Mutational analysis of a minibinder designed against HypA

The target is HypA from Campylobacterales, a maturation factor that helps deliver nickel to hydrogenase. The site comprises its C-terminal β-strand and the neighboring face of its N-terminal helix.

Target sequence: MHELAIVQDLFKLCETNAMKNNATNITRVEIQVGRLSGVEPHYLESAFDAFKQGTICNDAKLIINTQDIVVKCDECGFEGVLMENNFLCPTCGSNNLQVTAGEDLFLMRLEME

Starting binder, 94 residues: DEVVYEDSDEVARLVRTRLRRALERRGYEVLELEASVEDGILNIYFKLKGEPYSALVEVPLTRRIVENLNAFIQSVATGAGVRMRLDFNEPISQ

Binder strand 4 and the following loop run alongside the target strand. Binder Met84, Leu86, Phe88, Glu90 and Ile92 form backbone hydrogen bonds with target Met112, Leu110, Met108, Leu107 and Leu105, respectively. All structures and effects on binding are computed, so they are plausible estimates rather than measurements. Every mutation is made in the binder, and each variant is built from and compared with the current lead, initially the starting design.

1. F88D and I92V change two loop residues. Phe88 contacts target Asn17 and Leu107 through Leu110, while Ile92 sits among target Asp9, Leu10, Ile31 and Leu105 through Leu107. The variant comes out far behind in the prediction and cannot be placed reliably. A carboxylate among leucines is probably costly, although the smaller valine may also contribute.

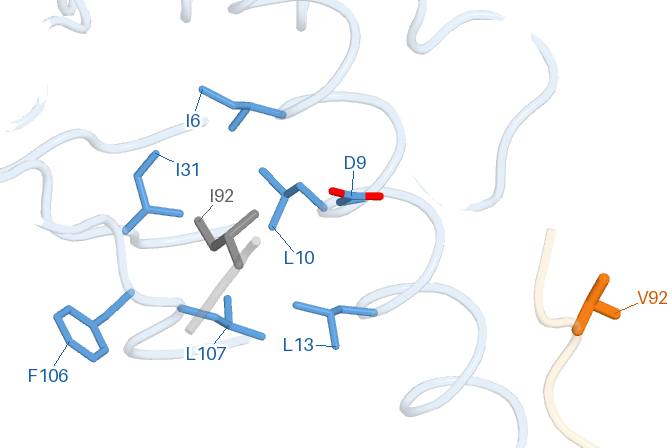
I92V on the earlier pose, with the old side chain gray, the new one orange, and target residues including Leu10, Ile31 and Leu107 blue. Each close-up shows one of several predicted models, with close polar atoms joined by dashes; the text follows the consensus of the predictions, so the two can differ.

2. E90Q and S93P replace Glu90, whose backbone pairs with target Leu107, and Ser93, which hydrogen-bonds to target Asp9. The prediction is essentially unchanged, and neither mutation is kept. Gln90 retains the pairing and reaches target Leu13, while Pro93 rests against Asp9 without the hydrogen bond. Binder Gln94 gains target Leu105 as Ile92 loses target Leu10, so small gains and losses may cancel.

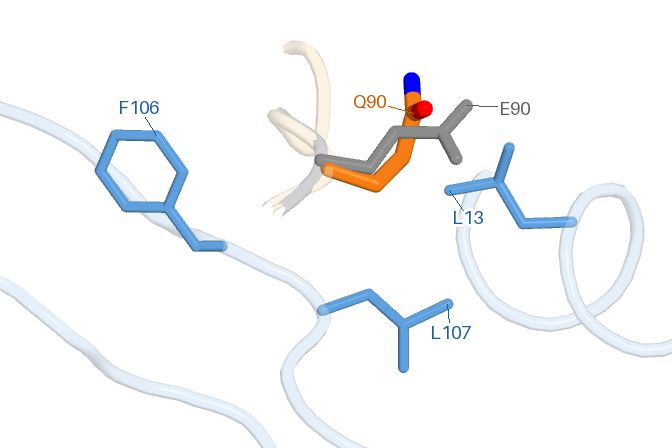
E90Q with target Leu13, Phe106 and Leu107.

3. R83W and R85I remove two positive charges. Arg83 forms a salt bridge with target Glu111 and touches Glu113, while Arg85 lies against target Arg109 and Glu111. This variant comes out behind. Trp83 hydrogen-bonds to Glu113 and Ile85 keeps both neighbors, but the salt bridge disappears, as does binder Leu56's contact with Glu111. The acidic end of the target strand may prefer cationic partners.

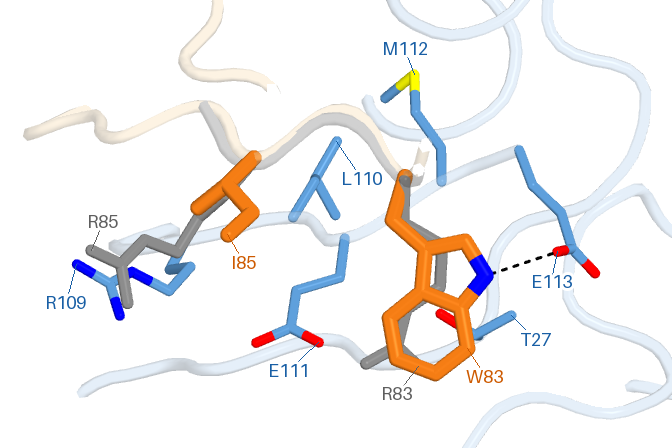
R83W and R85I with target Arg109, Glu111 and Glu113.

4. I92N puts an amide where isoleucine meets target Leu10, Ile31 and Leu107. The prediction places it far behind, with no dependable binding mode. Because asparagine is similar in size, this single mutation suggests that the pocket needs a nonpolar occupant.

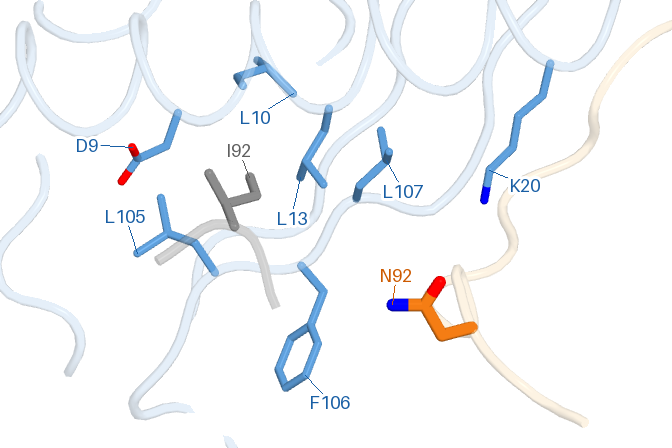
I92N on the earlier pose, with target Leu10, Leu105 and Leu107.

5. R85P and L86P alter strand 4, where Arg85 touches target Arg109 and Glu111, and Leu86 touches target Asn21 and Met112. The pair falls far behind, and the modelled complex is uncertain. Proline lacks a backbone NH and fits poorly within β-strands, so two in succession probably disrupt the pairing with the target.

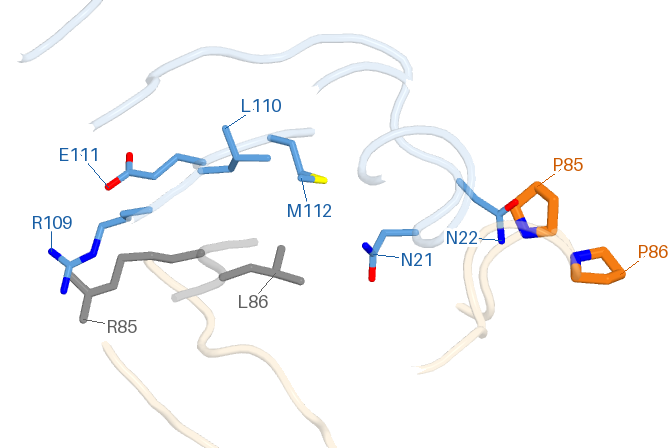
R85P and L86P on the earlier pose, with target Arg109 through Met112.

6. L86V and D87F shorten the leucine beside target Met112 and replace the aspartate that forms a salt bridge with target Arg109. The variant trails far behind, without a trustworthy placement. Lost charge pairing, reduced nonpolar contact or both could be responsible.

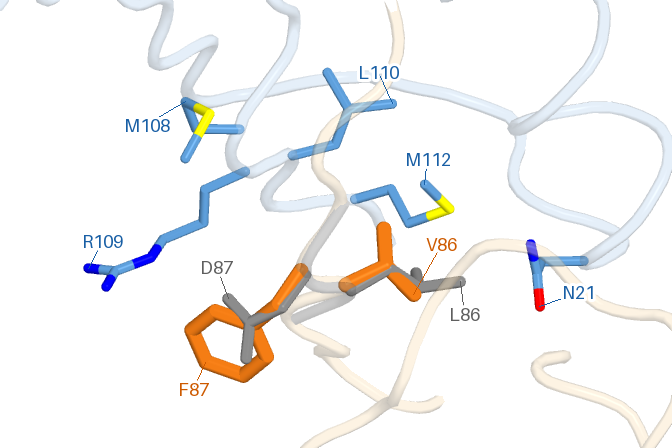
L86V and D87F with target Asn21, Arg109 and Met112.

7. L56H and F88W change Leu56, which touches target Glu111 from strand 3, and Phe88, which lies between target Asn17 and the target strand. This combination comes out far behind, and its docking is unresolved. The indole may be too bulky for that space, but its effect is not separated from that of histidine.

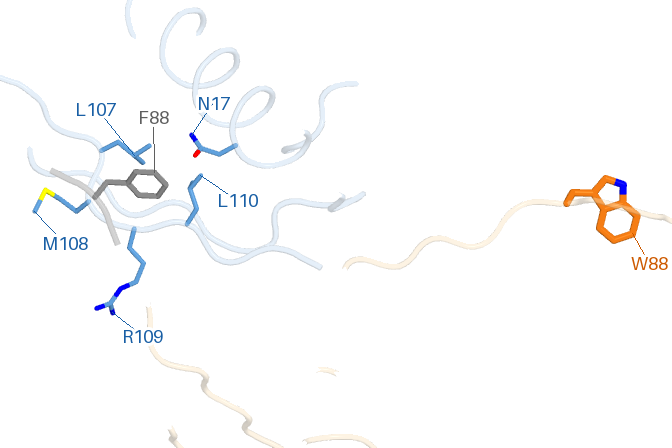
F88W on the earlier pose, with target Asn17 and Leu107 through Leu110.

8. L56Y and F88W pair the same tryptophan with tyrosine in place of the leucine beside target Glu111. Again the result is far behind, with no reliable interface. The shared tryptophan is the simplest suspect, although both variants also give up Leu56.

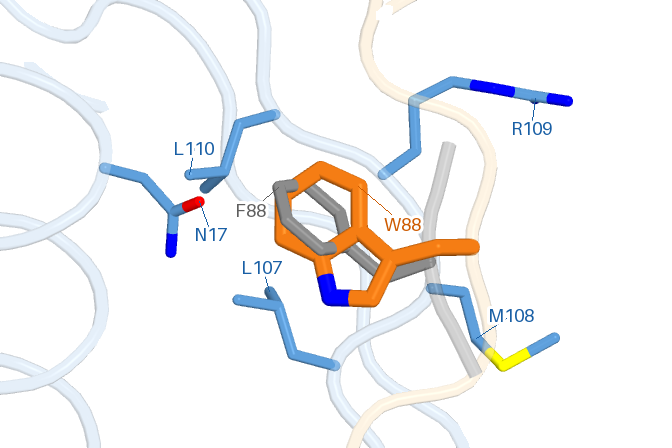
F88W with target Asn17, Leu107 and Leu110.

9. F88Y adds a hydroxyl to the ring lying against target Asn17 and Leu107 through Leu110. It comes out about level and is not retained. Tyr88 preserves these contacts and adds a hydrogen bond to Asn17, which may only repay the cost of taking the hydroxyl out of water.

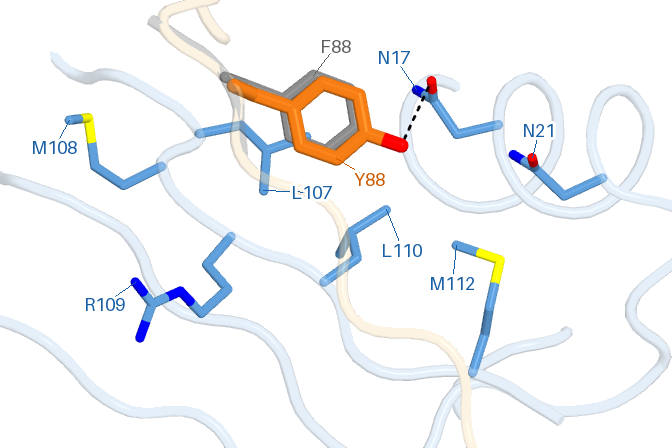
F88Y with target Asn17, Asn21 and Leu110.

10. N89L and E90V replace Asn89, which only grazes target Phe106 through Met108, and Glu90, which engages target Leu107 through its backbone. The variant comes out far ahead in the prediction and becomes the current lead. Leu89 contacts Phe106 and Met108, while Val90 keeps the backbone pairing and nestles against Leu107. Elsewhere, binder Glu51 gains a salt bridge to target Lys20, and binder Tyr53 and Thr78 gain hydrogen bonds to target Asn21 and Asn22, respectively. Binder Leu56 and Arg83 lose their contacts. A more nonpolar, strand-favoring segment plausibly seats better, but this variant alone cannot assign the credit.

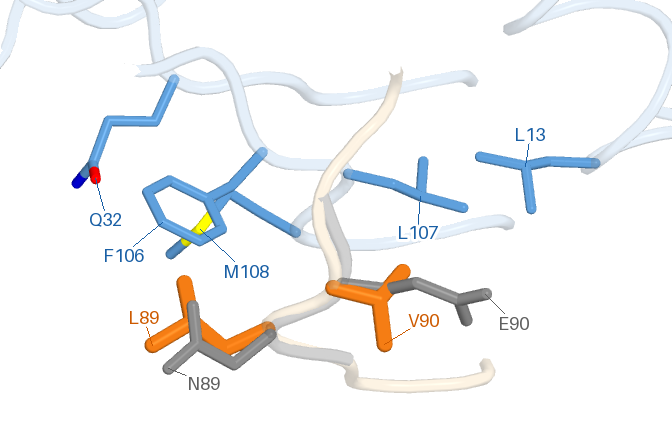
N89L and E90V with target Leu13, Phe106, Leu107 and Met108.

11. R85K and L86I are conservative changes to the arginine beside target Arg109 and Glu111 and the leucine against target Met112. Together they land far behind the current lead. Lys85 retains only Glu111, Ile86 keeps the leucine's contacts, and binder Val90 loses its packing against target Leu107 while Ile92 gains target Leu13. These modest shifts do not readily explain so large a drop.

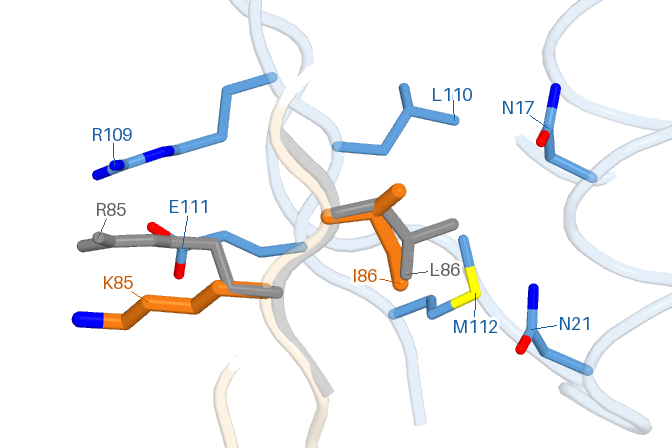
R85K and L86I with target Arg109, Glu111 and Met112.

12. A80E adds a charge at a loop position that skims target Asn21 and Asn22. The prediction hardly moves, and the lead stands. Glu80 remains just as peripheral, which probably explains the tolerance.

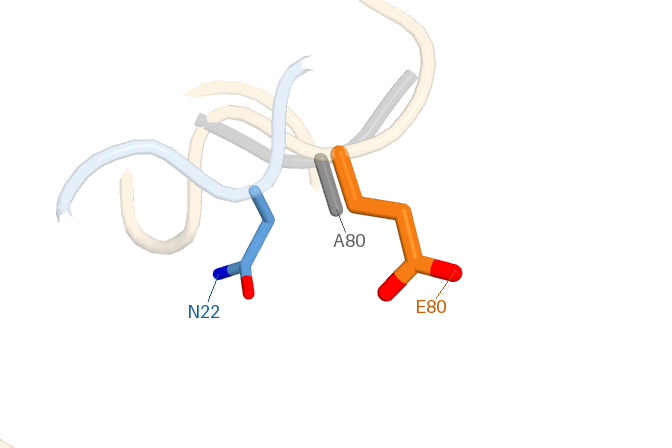
A80E with target Asn22.

13. Y53R and F88Y replace the loop tyrosine that hydrogen-bonds to target Asn21 and the phenylalanine beside target Asn17. The variant comes out far behind, with no credible docking. Since F88Y was neutral in the starting design, Arg53 is the likelier cause, perhaps through loss of the hydrogen bond or repulsion from target Lys20.

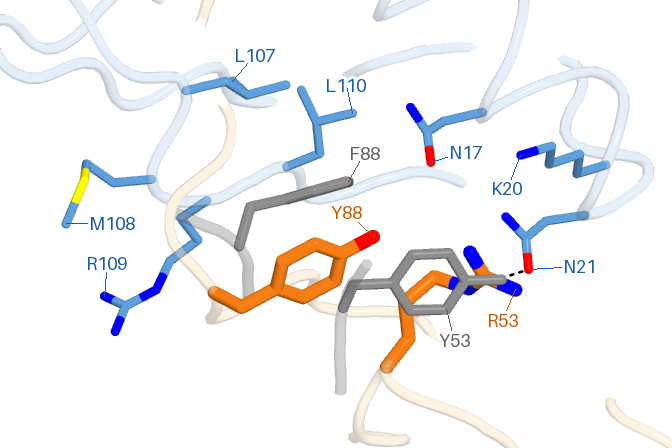
Y53R and F88Y with target Asn17, Lys20 and Asn21.

14. R85K and L86F revisit the strand residues touching target Arg109, Glu111 and Met112. The prediction puts this pair far behind. Lys85 stays near the like-charged Arg109 but packs only against Glu111, while Phe86 keeps the leucine's contacts and adds target Asn21. The contacts offer little explanation, and because variant 11 shares R85K, position 86 cannot be singled out.

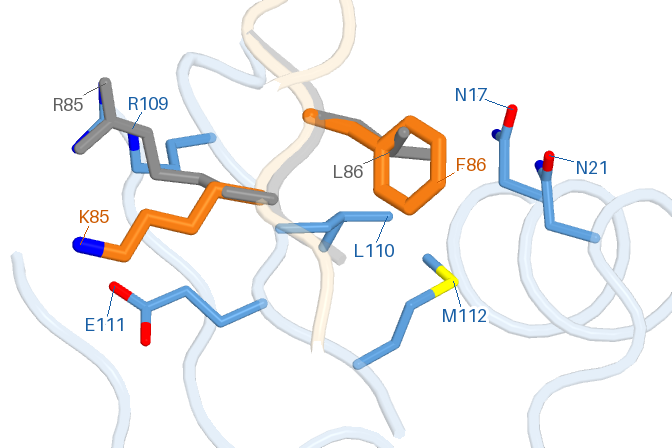
R85K and L86F with target Asn21, Arg109, Glu111 and Met112.

15. V82R lengthens and charges a loop residue in marginal contact with target Met112 and Glu113. It falls far behind, leaving the binder's position uncertain. Such faint contacts do not account for this; valine may instead support the binder's own structure just before strand 4.

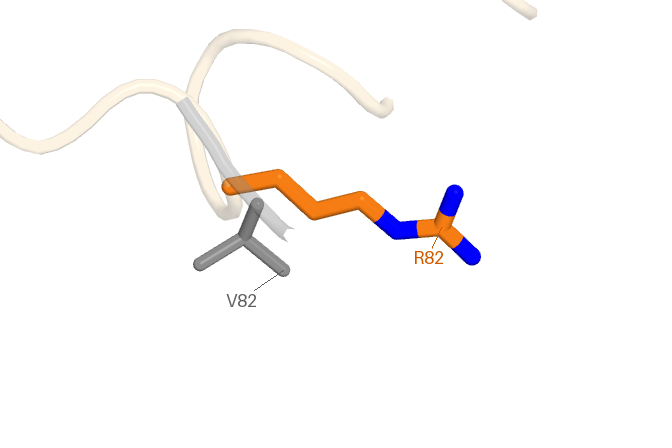
V82R, with no target residue near enough to be drawn.

16. S93E replaces the serine that hydrogen-bonds to target Asp9. The outcome is roughly a tie, and serine stays. Glu93 touches Asp9 and makes a backbone hydrogen bond to it, and binder Gln94 reaches target Leu105. These gains may be offset as binder Val90 loses packing against target Leu107, and Ile92 against target Asp9 and Leu10.

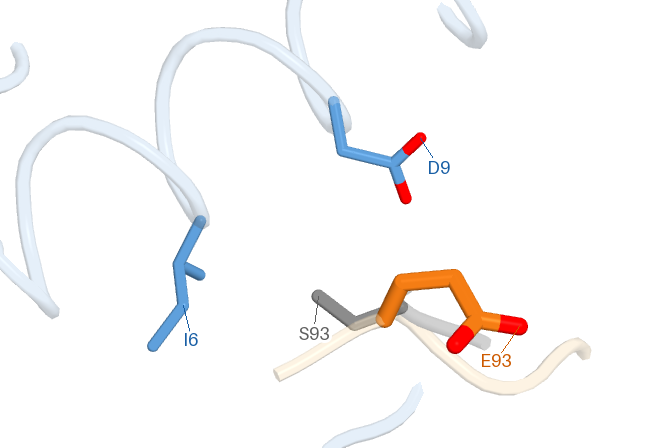
S93E with target Ile6 and Asp9.

17. L89N restores asparagine where leucine contacts target Phe106 and Met108. The reversion comes out ahead and becomes the current lead. Asn89 touches only Met108, so the contacts do not explain the improvement. The result does isolate E90V as the source of the gain in variant 10.

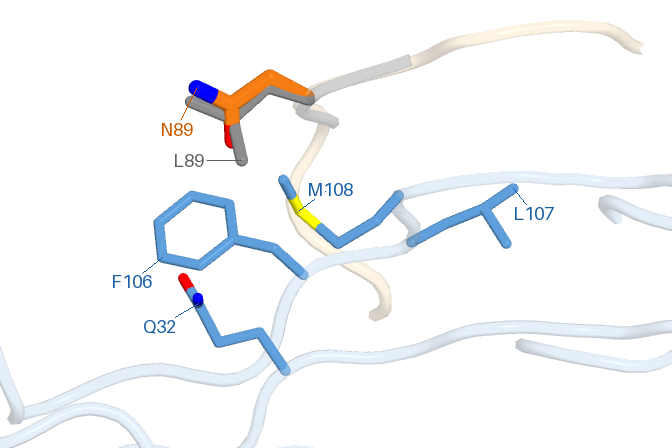
L89N with target Gln32, Phe106 and Met108.

18. I92Y puts an aromatic ring in place of the isoleucine lodged among target Leu10, Ile31 and Leu107. This variant comes out behind in the prediction. Tyr92 makes no persistent target contact, binder Val90 separates from target Leu107, and binder Ser93 loses target Asp9, although Leu86 gains target Asn17. The ring is probably too large for the pocket, releasing the end of the binder.

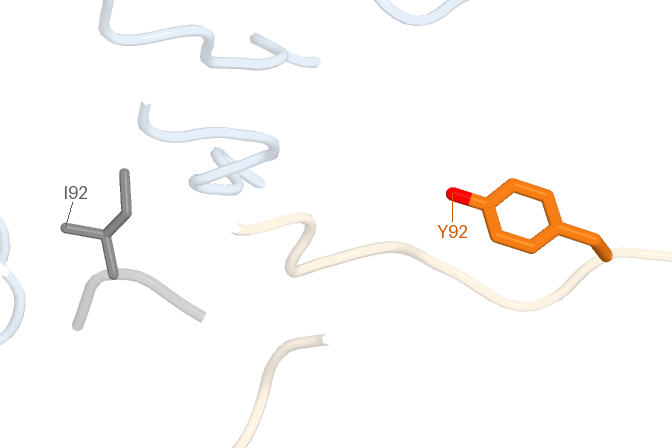
I92Y with the old binder laid onto the new pose and no target residue near enough to be drawn.

19. V90T and P91W change the valine against target Leu107 and the proline against target Phe106. The pair finishes far behind, and no reliable complex emerges. Threonine adds polarity at a nonpolar contact, while tryptophan adds bulk and removes proline's backbone restraint, so either could be responsible.

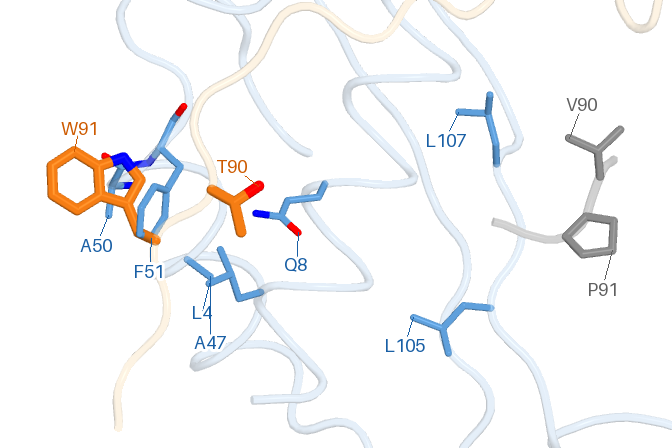
V90T and P91W on the earlier pose, with target Phe51, Leu105 and Leu107.

The best design overall is variant 17, which differs from the start only by E90V. It comes out far ahead of the starting design, with a confidently predicted interface.

Final binder: DEVVYEDSDEVARLVRTRLRRALERRGYEVLELEASVEDGILNIYFKLKGEPYSALVEVPLTRRIVENLNAFIQSVATGAGVRMRLDFNVPISQ

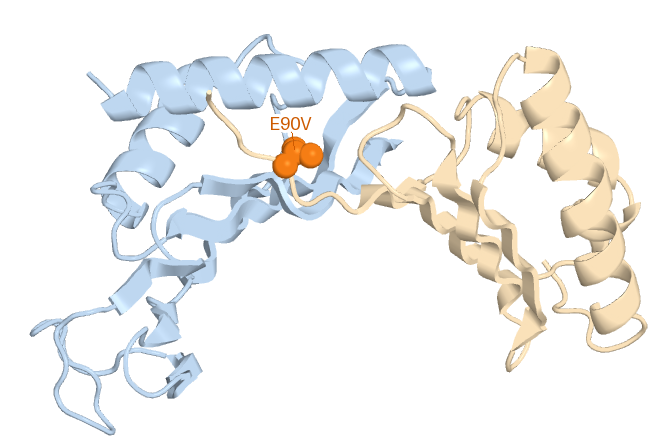
The final complex, with the target pale blue, the binder pale orange and the E90V side chain as orange spheres.

The predictions favor a binder that pairs with target Leu105 through Met112 using the backbone of positions 84, 86, 88, 90 and 92. Valine suits position 90, probably because it is nonpolar and favors an extended backbone, whereas merely removing the charge with glutamine, tested alongside S93P, brings no gain. Position 92 favors isoleucine in the pocket formed by target Leu10, Ile31 and Leu107, and position 88 accepts phenylalanine or, in the starting design, tyrosine. More nonpolar contact is not always better, since asparagine outperforms leucine at 89.

Around this core, the favored design matches binder Glu51, Arg83 and Asp87 with target Lys20, Glu113 and Arg109, and binder Tyr53 with target Asn21. Binder positions 80 and 93 tolerate the changes tried. Binder Arg85 and Leu86 are best retained, although neither is tested alone. The predictions argue against asparagine or tyrosine at 92 and arginine at 82 and, on the evidence of paired mutations, against proline in strand 4, arginine at 53, and aspartate or tryptophan at 88.